Engineer: What is the target, and where does the binder sit on it?

Analyst: It is a Vulcanisaeta protein containing a methylated-DNA-[protein]-cysteine S-methyltransferase DNA binding domain. The binder, a nanobody, covers a site made of a strand, helices and nearby loops. All the structures and binding effects we discuss are predicted by computation, not measured in a laboratory.

Engineer: The target sequence is: MRCVTLSIVGIGILEICIYSDKIREIRVRVGIDGIKNNNEEPIIKLILDYITGIAKPQDIIGHIELSPGLLGLAQVAMLSIPRGTVATYAQIARLLNTSPRAAGRLASANKLPVIVPCHRVIKSDGSLGGYSVSDTYVKSRLLMMEGVSISNGKVPKQYMVSSTVLVKNFRELLNHVSQGMVI

The starting nanobody is: EVQLVESGGGLVQPGGSLTLSCAASGFTFSNANMAWYRQAPGKKRELVAGISVSGKTAYADSVKGRFTISRDNAKNSVYLQMNSLRAEDTAVYYCAAIEPRPHEIPSIEFYWGQGTLVTVSS

Predicted complex (target, then binder):
């Protein structure tokens, strides 16, 4: 397994670990800048295009290792949240036929932060939630990079994805994944 | 110092056309992915169009077929050609850049312009 790094100015370092040509794990290192890596990796170009919104979830999902079981479904559900929008834990829970508390645990167990956008999942009152101050900081910076404003610690309602759009995207992305797995 | 300066906004009638320009300075433009965003009052800021360093483009569904993003690396500029304009295109349009650093370690830094107003009204 090899790891490459991508620095996000104002946040820190993404350590992107690749096994068998798929991204298996991403670690976010807050406050650290400038780890050198001499590799020109084609996957970095794809990640940059995805982070900027030029590439779509369908373009990157074949390059990541989804977790097995319900956590993998949670990752597809989070990938289904459009860039520049947010969804509540309750909305994710409904897609997965589980509770909002369980959806929260699944989001925190995501091994692929940034690419699988757990940062786009927020509390029903619009607050970011978080496991720690630095988790909330990273979440807010990622959202702001996507054009989401945060006012008084909360994401305004116009950034909330509709449940109809979320369900449609989820079904489409699941079909994409299933077709790629079935020959 | 990084600067993104938008221009070309104004008042236009429905069905009309407008070209937005964004002049960039303070970074290596040819290495940056560029984008246009827009925000109408009370609406979310949304990605309108993006263009990669290799010239790969992406568009929001609402503007596909009507808007064209392009870049000129010699002039450090990105453009948005807007045709068949509609009232719902009324917004402040923002230029955005994501610069991969020229160092050995790929990095990103995200920059916003101050915006240019486009009003589509009869």

Numbering runs sequentially along each chain, without an antibody scheme. The first candidate combines binder mutations I51L in CDR2 and S107T in CDR3. The isoleucine grazes target I54, and the serine rests on target S7. Would it be predicted to bind less well than the start?

Analyst: No, far better, and both mutations are carried forward. The new residues keep the same partners, while binder I105 gains contact with target L6. Threonine favors extended backbones and may steady CDR3 along the target strand, but neither mutation can be credited separately.

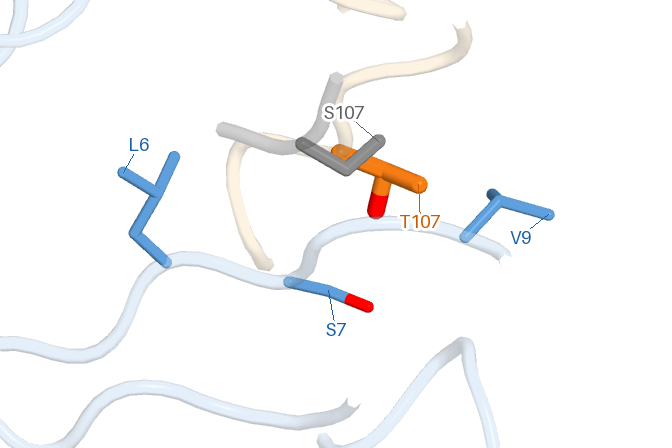
Binder S107T near target L6, S7 and V9, with the old side chain gray, the new one orange and target residues blue. Throughout, dashed lines are the polar contacts of just the one model drawn; a bond that most other predictions lack is treated as absent in the text.

Engineer: Binder P100 in CDR3 lies against target L48. How should P100Y rank against the best design so far?

Analyst: Far above it in predicted binding, so it is kept. Tyrosine retains target L48 and also reaches I44, although binder I105 loses target L6. The large ring probably covers this hydrophobic helix surface more fully than proline can.

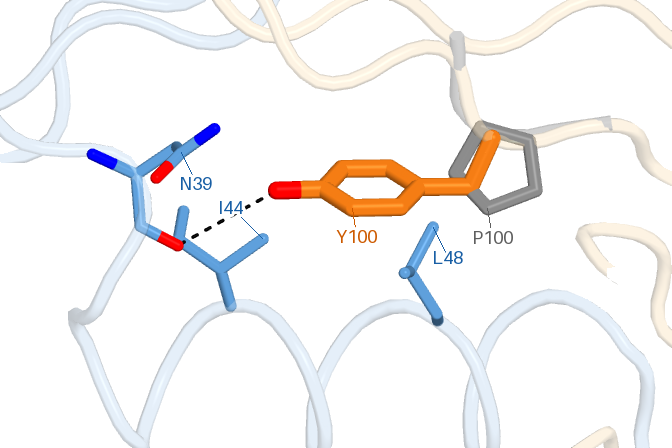
Binder P100Y with target N39, I44 and L48.

Engineer: Binder K56 in CDR2 now forms a salt bridge with target D49. What does K56L do to the bound state?

Analyst: Its computed stability is about the same, so lysine stays. Leucine settles against target I54, and binder I108 loses target I51. Hydrophobic contact may compensate for the salt bridge, or the bridge may be worth little.

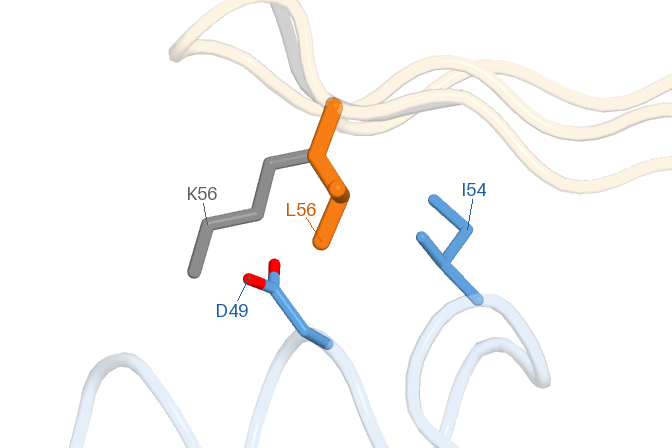
Binder K56L with target D49 and I54.

Engineer: Binder I108 in CDR3 makes backbone hydrogen bonds with target S7 and V9 and nestles against I8, L48 and I51. Is I108H a tighter or looser binder?

Analyst: Looser, by prediction, and it is dropped. Histidine keeps the backbone bonds and target L48, but trades I8 and I51 for L6. Binder I105 gains target S7, while hydrogen bonds from binder Q39 to target Y159 and binder E104 to target N37 disappear. A polar ring probably suits this hydrophobic patch poorly.

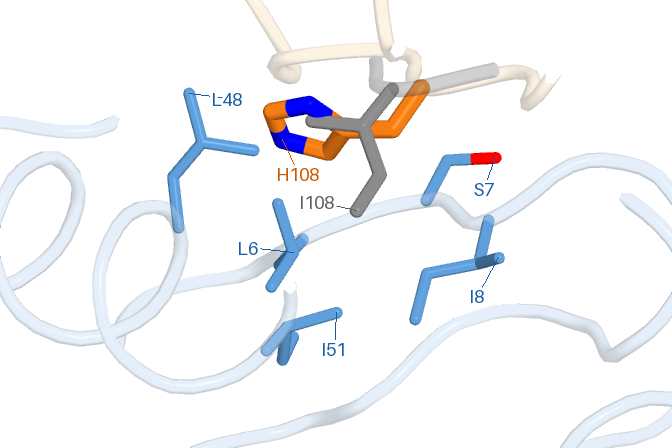
Binder I108H with target L6, S7, I8, L48 and I51.

Engineer: Binder T107 rests on target S7. Which way does T107V shift affinity?

Analyst: Neither way appreciably, in the predictions, so threonine stays. Valine only skims target S7 and V9. Binder N33 gains target L48, and binder I108 exchanges target I51 for L6. Valine has threonine's branched shape without its hydroxyl, which suggests the hydroxyl is dispensable.

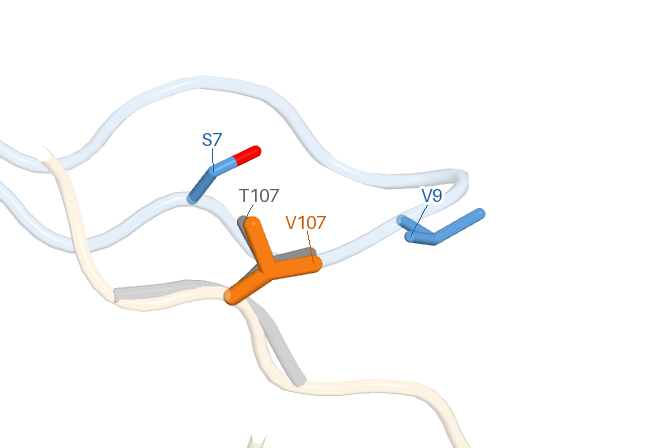
Binder T107V with target S7 and V9.

Engineer: I108V shortens the binder side chain lying against target I8, L48 and I51. Would it bind less well?

Analyst: No, it is expected to bind about as well, and isoleucine remains. Valine keeps the backbone bonds and contacts target L6 and L48. Binder Y100 also reaches target L6, and binder K56 gains a salt bridge to target D59. Valine gives up the same packing partners as histidine, so histidine's penalty more likely reflects polarity or shape.

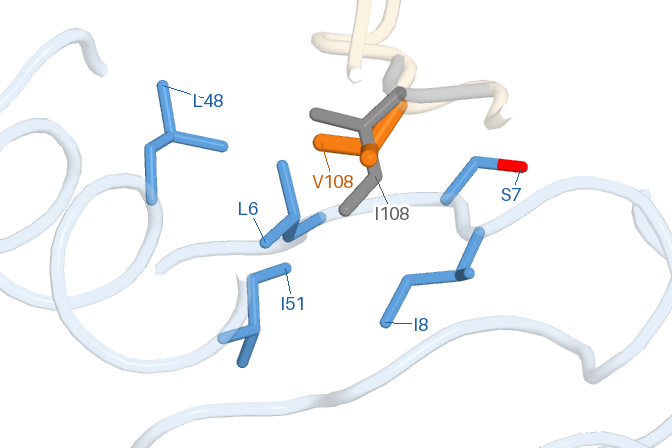
Binder I108V with target L6, S7, I8, L48 and I51.

Engineer: Binder E104 in CDR3 leans on target K36, forms a salt bridge with it, and makes a backbone hydrogen bond with target N37. Where does E104D rank?

Analyst: Level with the best design so far in predicted binding, so it is not adopted. The shorter aspartate loses those interactions and just brushes target N37. They may add little, as is common for charge pairs exposed to water.

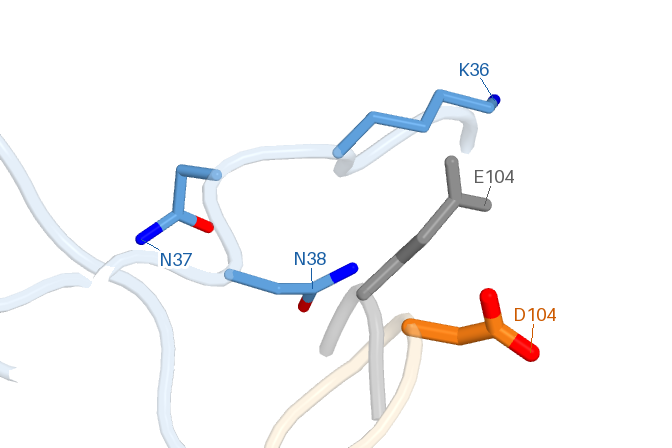
Binder E104D with target K36, N37 and N38.

Engineer: Binder S52 in CDR2 has only glancing contact with target D49 and I54. How does S52N affect the bound state?

Analyst: Its modelled stability is essentially unaltered, and serine stays. Asparagine reaches target D49 and hydrogen bonds to it. That bond may only repay the cost of stripping water from both groups.

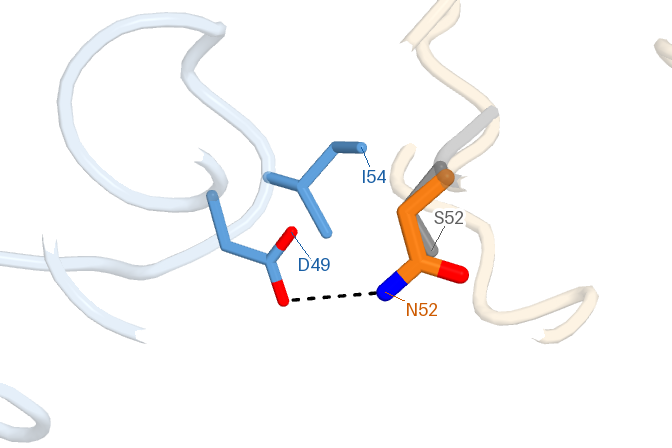
Binder S52N with target D49 and I54.

Engineer: E104P replaces the binder glutamate that engages target K36 and N37. Tighter or looser?

Analyst: Neither; predicted affinity roughly matches, so glutamate stays. Proline keeps only faint contact with target N37, while binder N33 and I98 gain target L48. Even the charge here appears unnecessary.

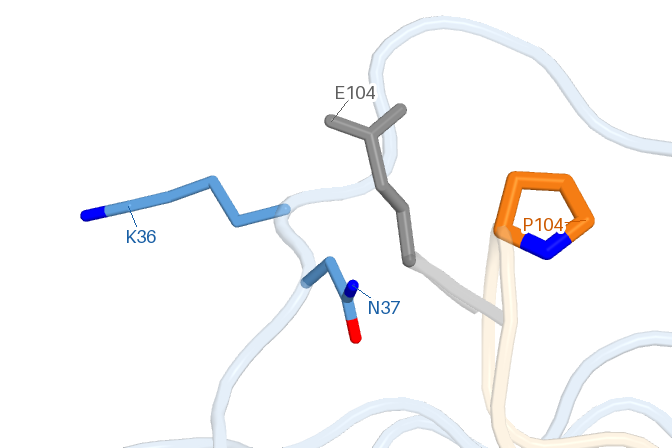
Binder E104P with target K36 and N37.

Engineer: Binder T57 in CDR2 grazes target I54. In which direction does T57S move affinity?

Analyst: Computed affinity hardly moves, and threonine is retained. Serine grazes the same residue, and binder I108 loses target I51. The missing methyl group probably does little at the interface.

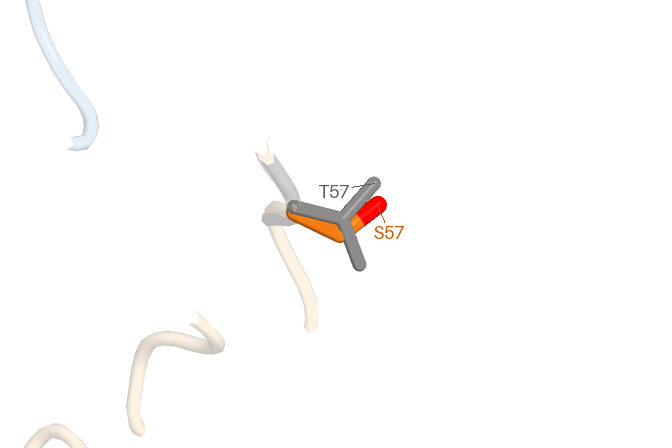
Binder T57S, with no target residue close enough to draw.

Engineer: K56H replaces the binder lysine paired with target D49. Would that candidate bind less well?

Analyst: No, about as well by prediction, so nothing changes. Histidine makes only light contact with target D49 and I54. With no firm contact replacing it, the salt bridge looks expendable.

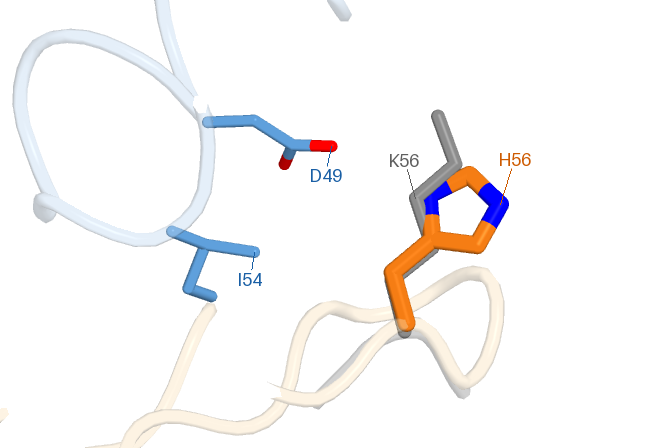
Binder K56H with target D49 and I54.

Engineer: Binder I98 in CDR3 presses against target I51 and T52. How should I98A rank?

Analyst: Above the best design so far in predicted binding, and it is carried forward. Alanine only skims target L48 and T52, but binder N33 gains target L48, binder S52 gains target I54, and binder I108 exchanges target I8 for L6. Binder E104 loses its backbone bond to target N37. Removing bulk may let the surrounding loops settle better, though alanine's own contacts do not explain the gain.

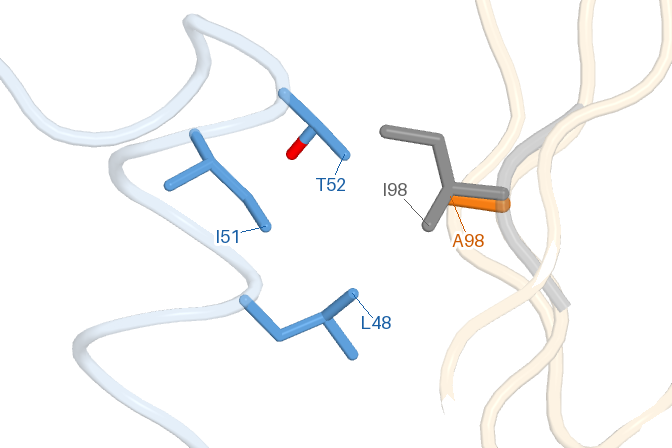
Binder I98A with target L48, I51 and T52.

Engineer: Binder F110 in CDR3 sits among target I8, I51, T52 and M145. What is the impact of F110P on the bound state?

Analyst: It is predicted to be greatly destabilised, so phenylalanine stays. Proline holds no lasting contact with the target. Losing the aromatic ring probably leaves a hydrophobic patch unfilled, and proline may also distort the loop.

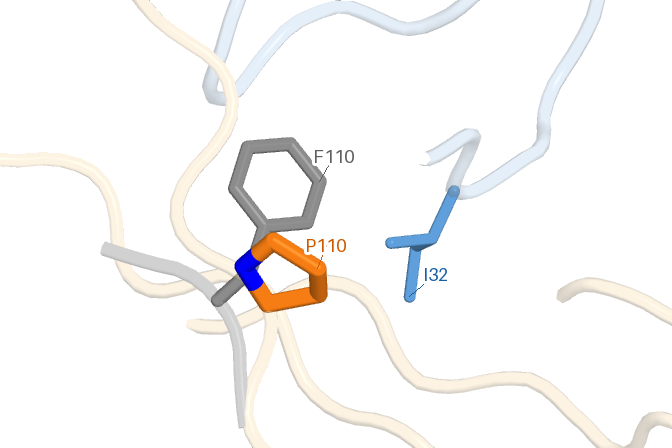
Binder F110P, with the old binder overlaid on the new pose and target I32 drawn.

Engineer: With A98 in place, binder T57 still brushes target I54. Is T57S tighter or looser in this setting?

Analyst: Neither, according to the predictions, and it is left out. Serine has no persistent target contact, while binder E104 regains its salt bridge to target K36. The position again seems peripheral.

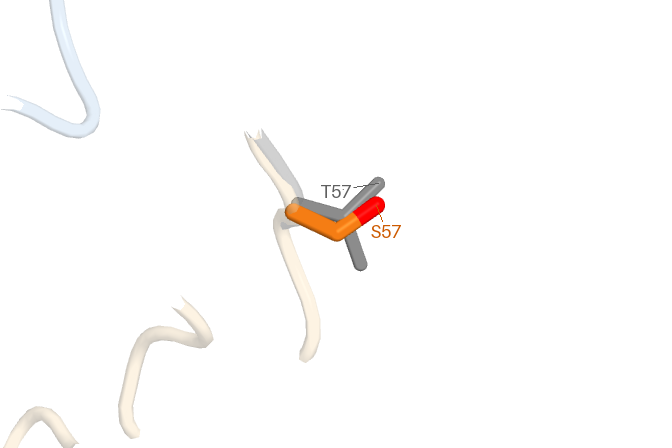
Binder T57S, with no target residue near enough to appear.

Engineer: In the best design so far, binder E104 only skirts target N37 and N38. Which way does E104Q shift affinity?

Analyst: Expected affinity is about unchanged, so glutamate remains. Glutamine lies against target K36 and makes the backbone bond with N37. These contacts come and go without much consequence, suggesting a tolerant edge of the interface.

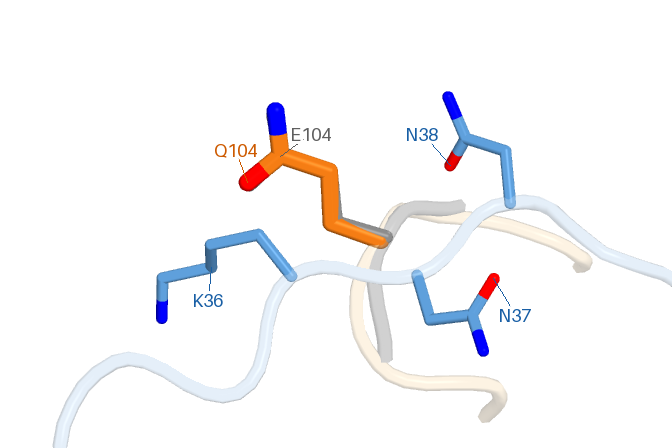
Binder E104Q with target K36, N37 and N38.

Engineer: Binder K56 now rests against target I54. Would K56I bind less well?

Analyst: No, it is predicted to bind about as well, and lysine stays. Isoleucine contacts target I54 too, and lysine's hydrocarbon stem probably does that job already.

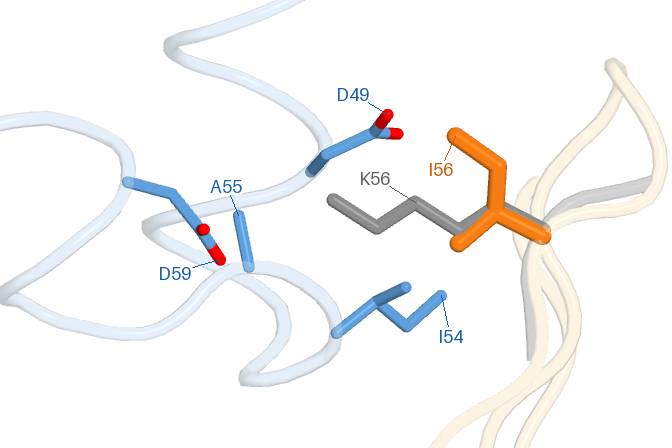
Binder K56I with target D49, I54, A55 and D59.

Engineer: Which design is best overall?

Analyst: The one carrying I51L, I98A, P100Y and S107T. It is predicted to bind far better than the start, with a confidently modelled interface.

Its sequence is: EVQLVESGGGLVQPGGSLTLSCAASGFTFSNANMAWYRQAPGKKRELVAGLSVSGKTAYADSVKGRFTISRDNAKNSVYLQMNSLRAEDTAVYYCAAAEYRPHEIPTIEFYWGQGTLVTVSS

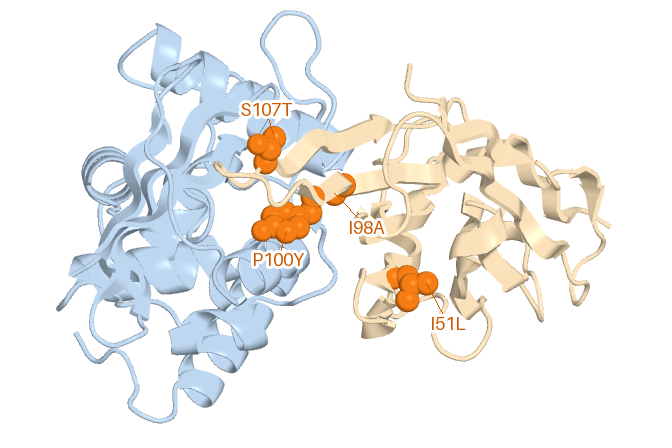
The whole final complex, with the target pale blue, the binder pale orange and side chains that differ from the start as orange spheres.

Engineer: What does this target want from a binder?

Analyst: The predictions favor a CDR3 that pairs with the target strand and covers the hydrophobic surface beside it. Binder P106 and I108 supply backbone bonds to target S7, with I108 also bonding to V9. Tyrosine at binder position 100 covers target I44 and L48, and phenylalanine at 110 meets target I8, I51, T52 and M145. Binder position 108 suits isoleucine or valine, while 98 does better with small alanine than with isoleucine. Binder L51 and T107 are favored as a pair, with valine also acceptable at 107.

Around this core, binder N33 hydrogen bonds to target D49 and T52. In the framework, binder Y37 bonds to target R83, and binder Q39 and R45 to target Y159, though no candidate tests these residues. The substitutions at binder positions 52, 56, 57 and 104 make little predicted difference, even when a hydrogen bond or salt bridge changes. The predictions argue against histidine at 108 and, most strongly, against replacing the aromatic ring at 110 with proline.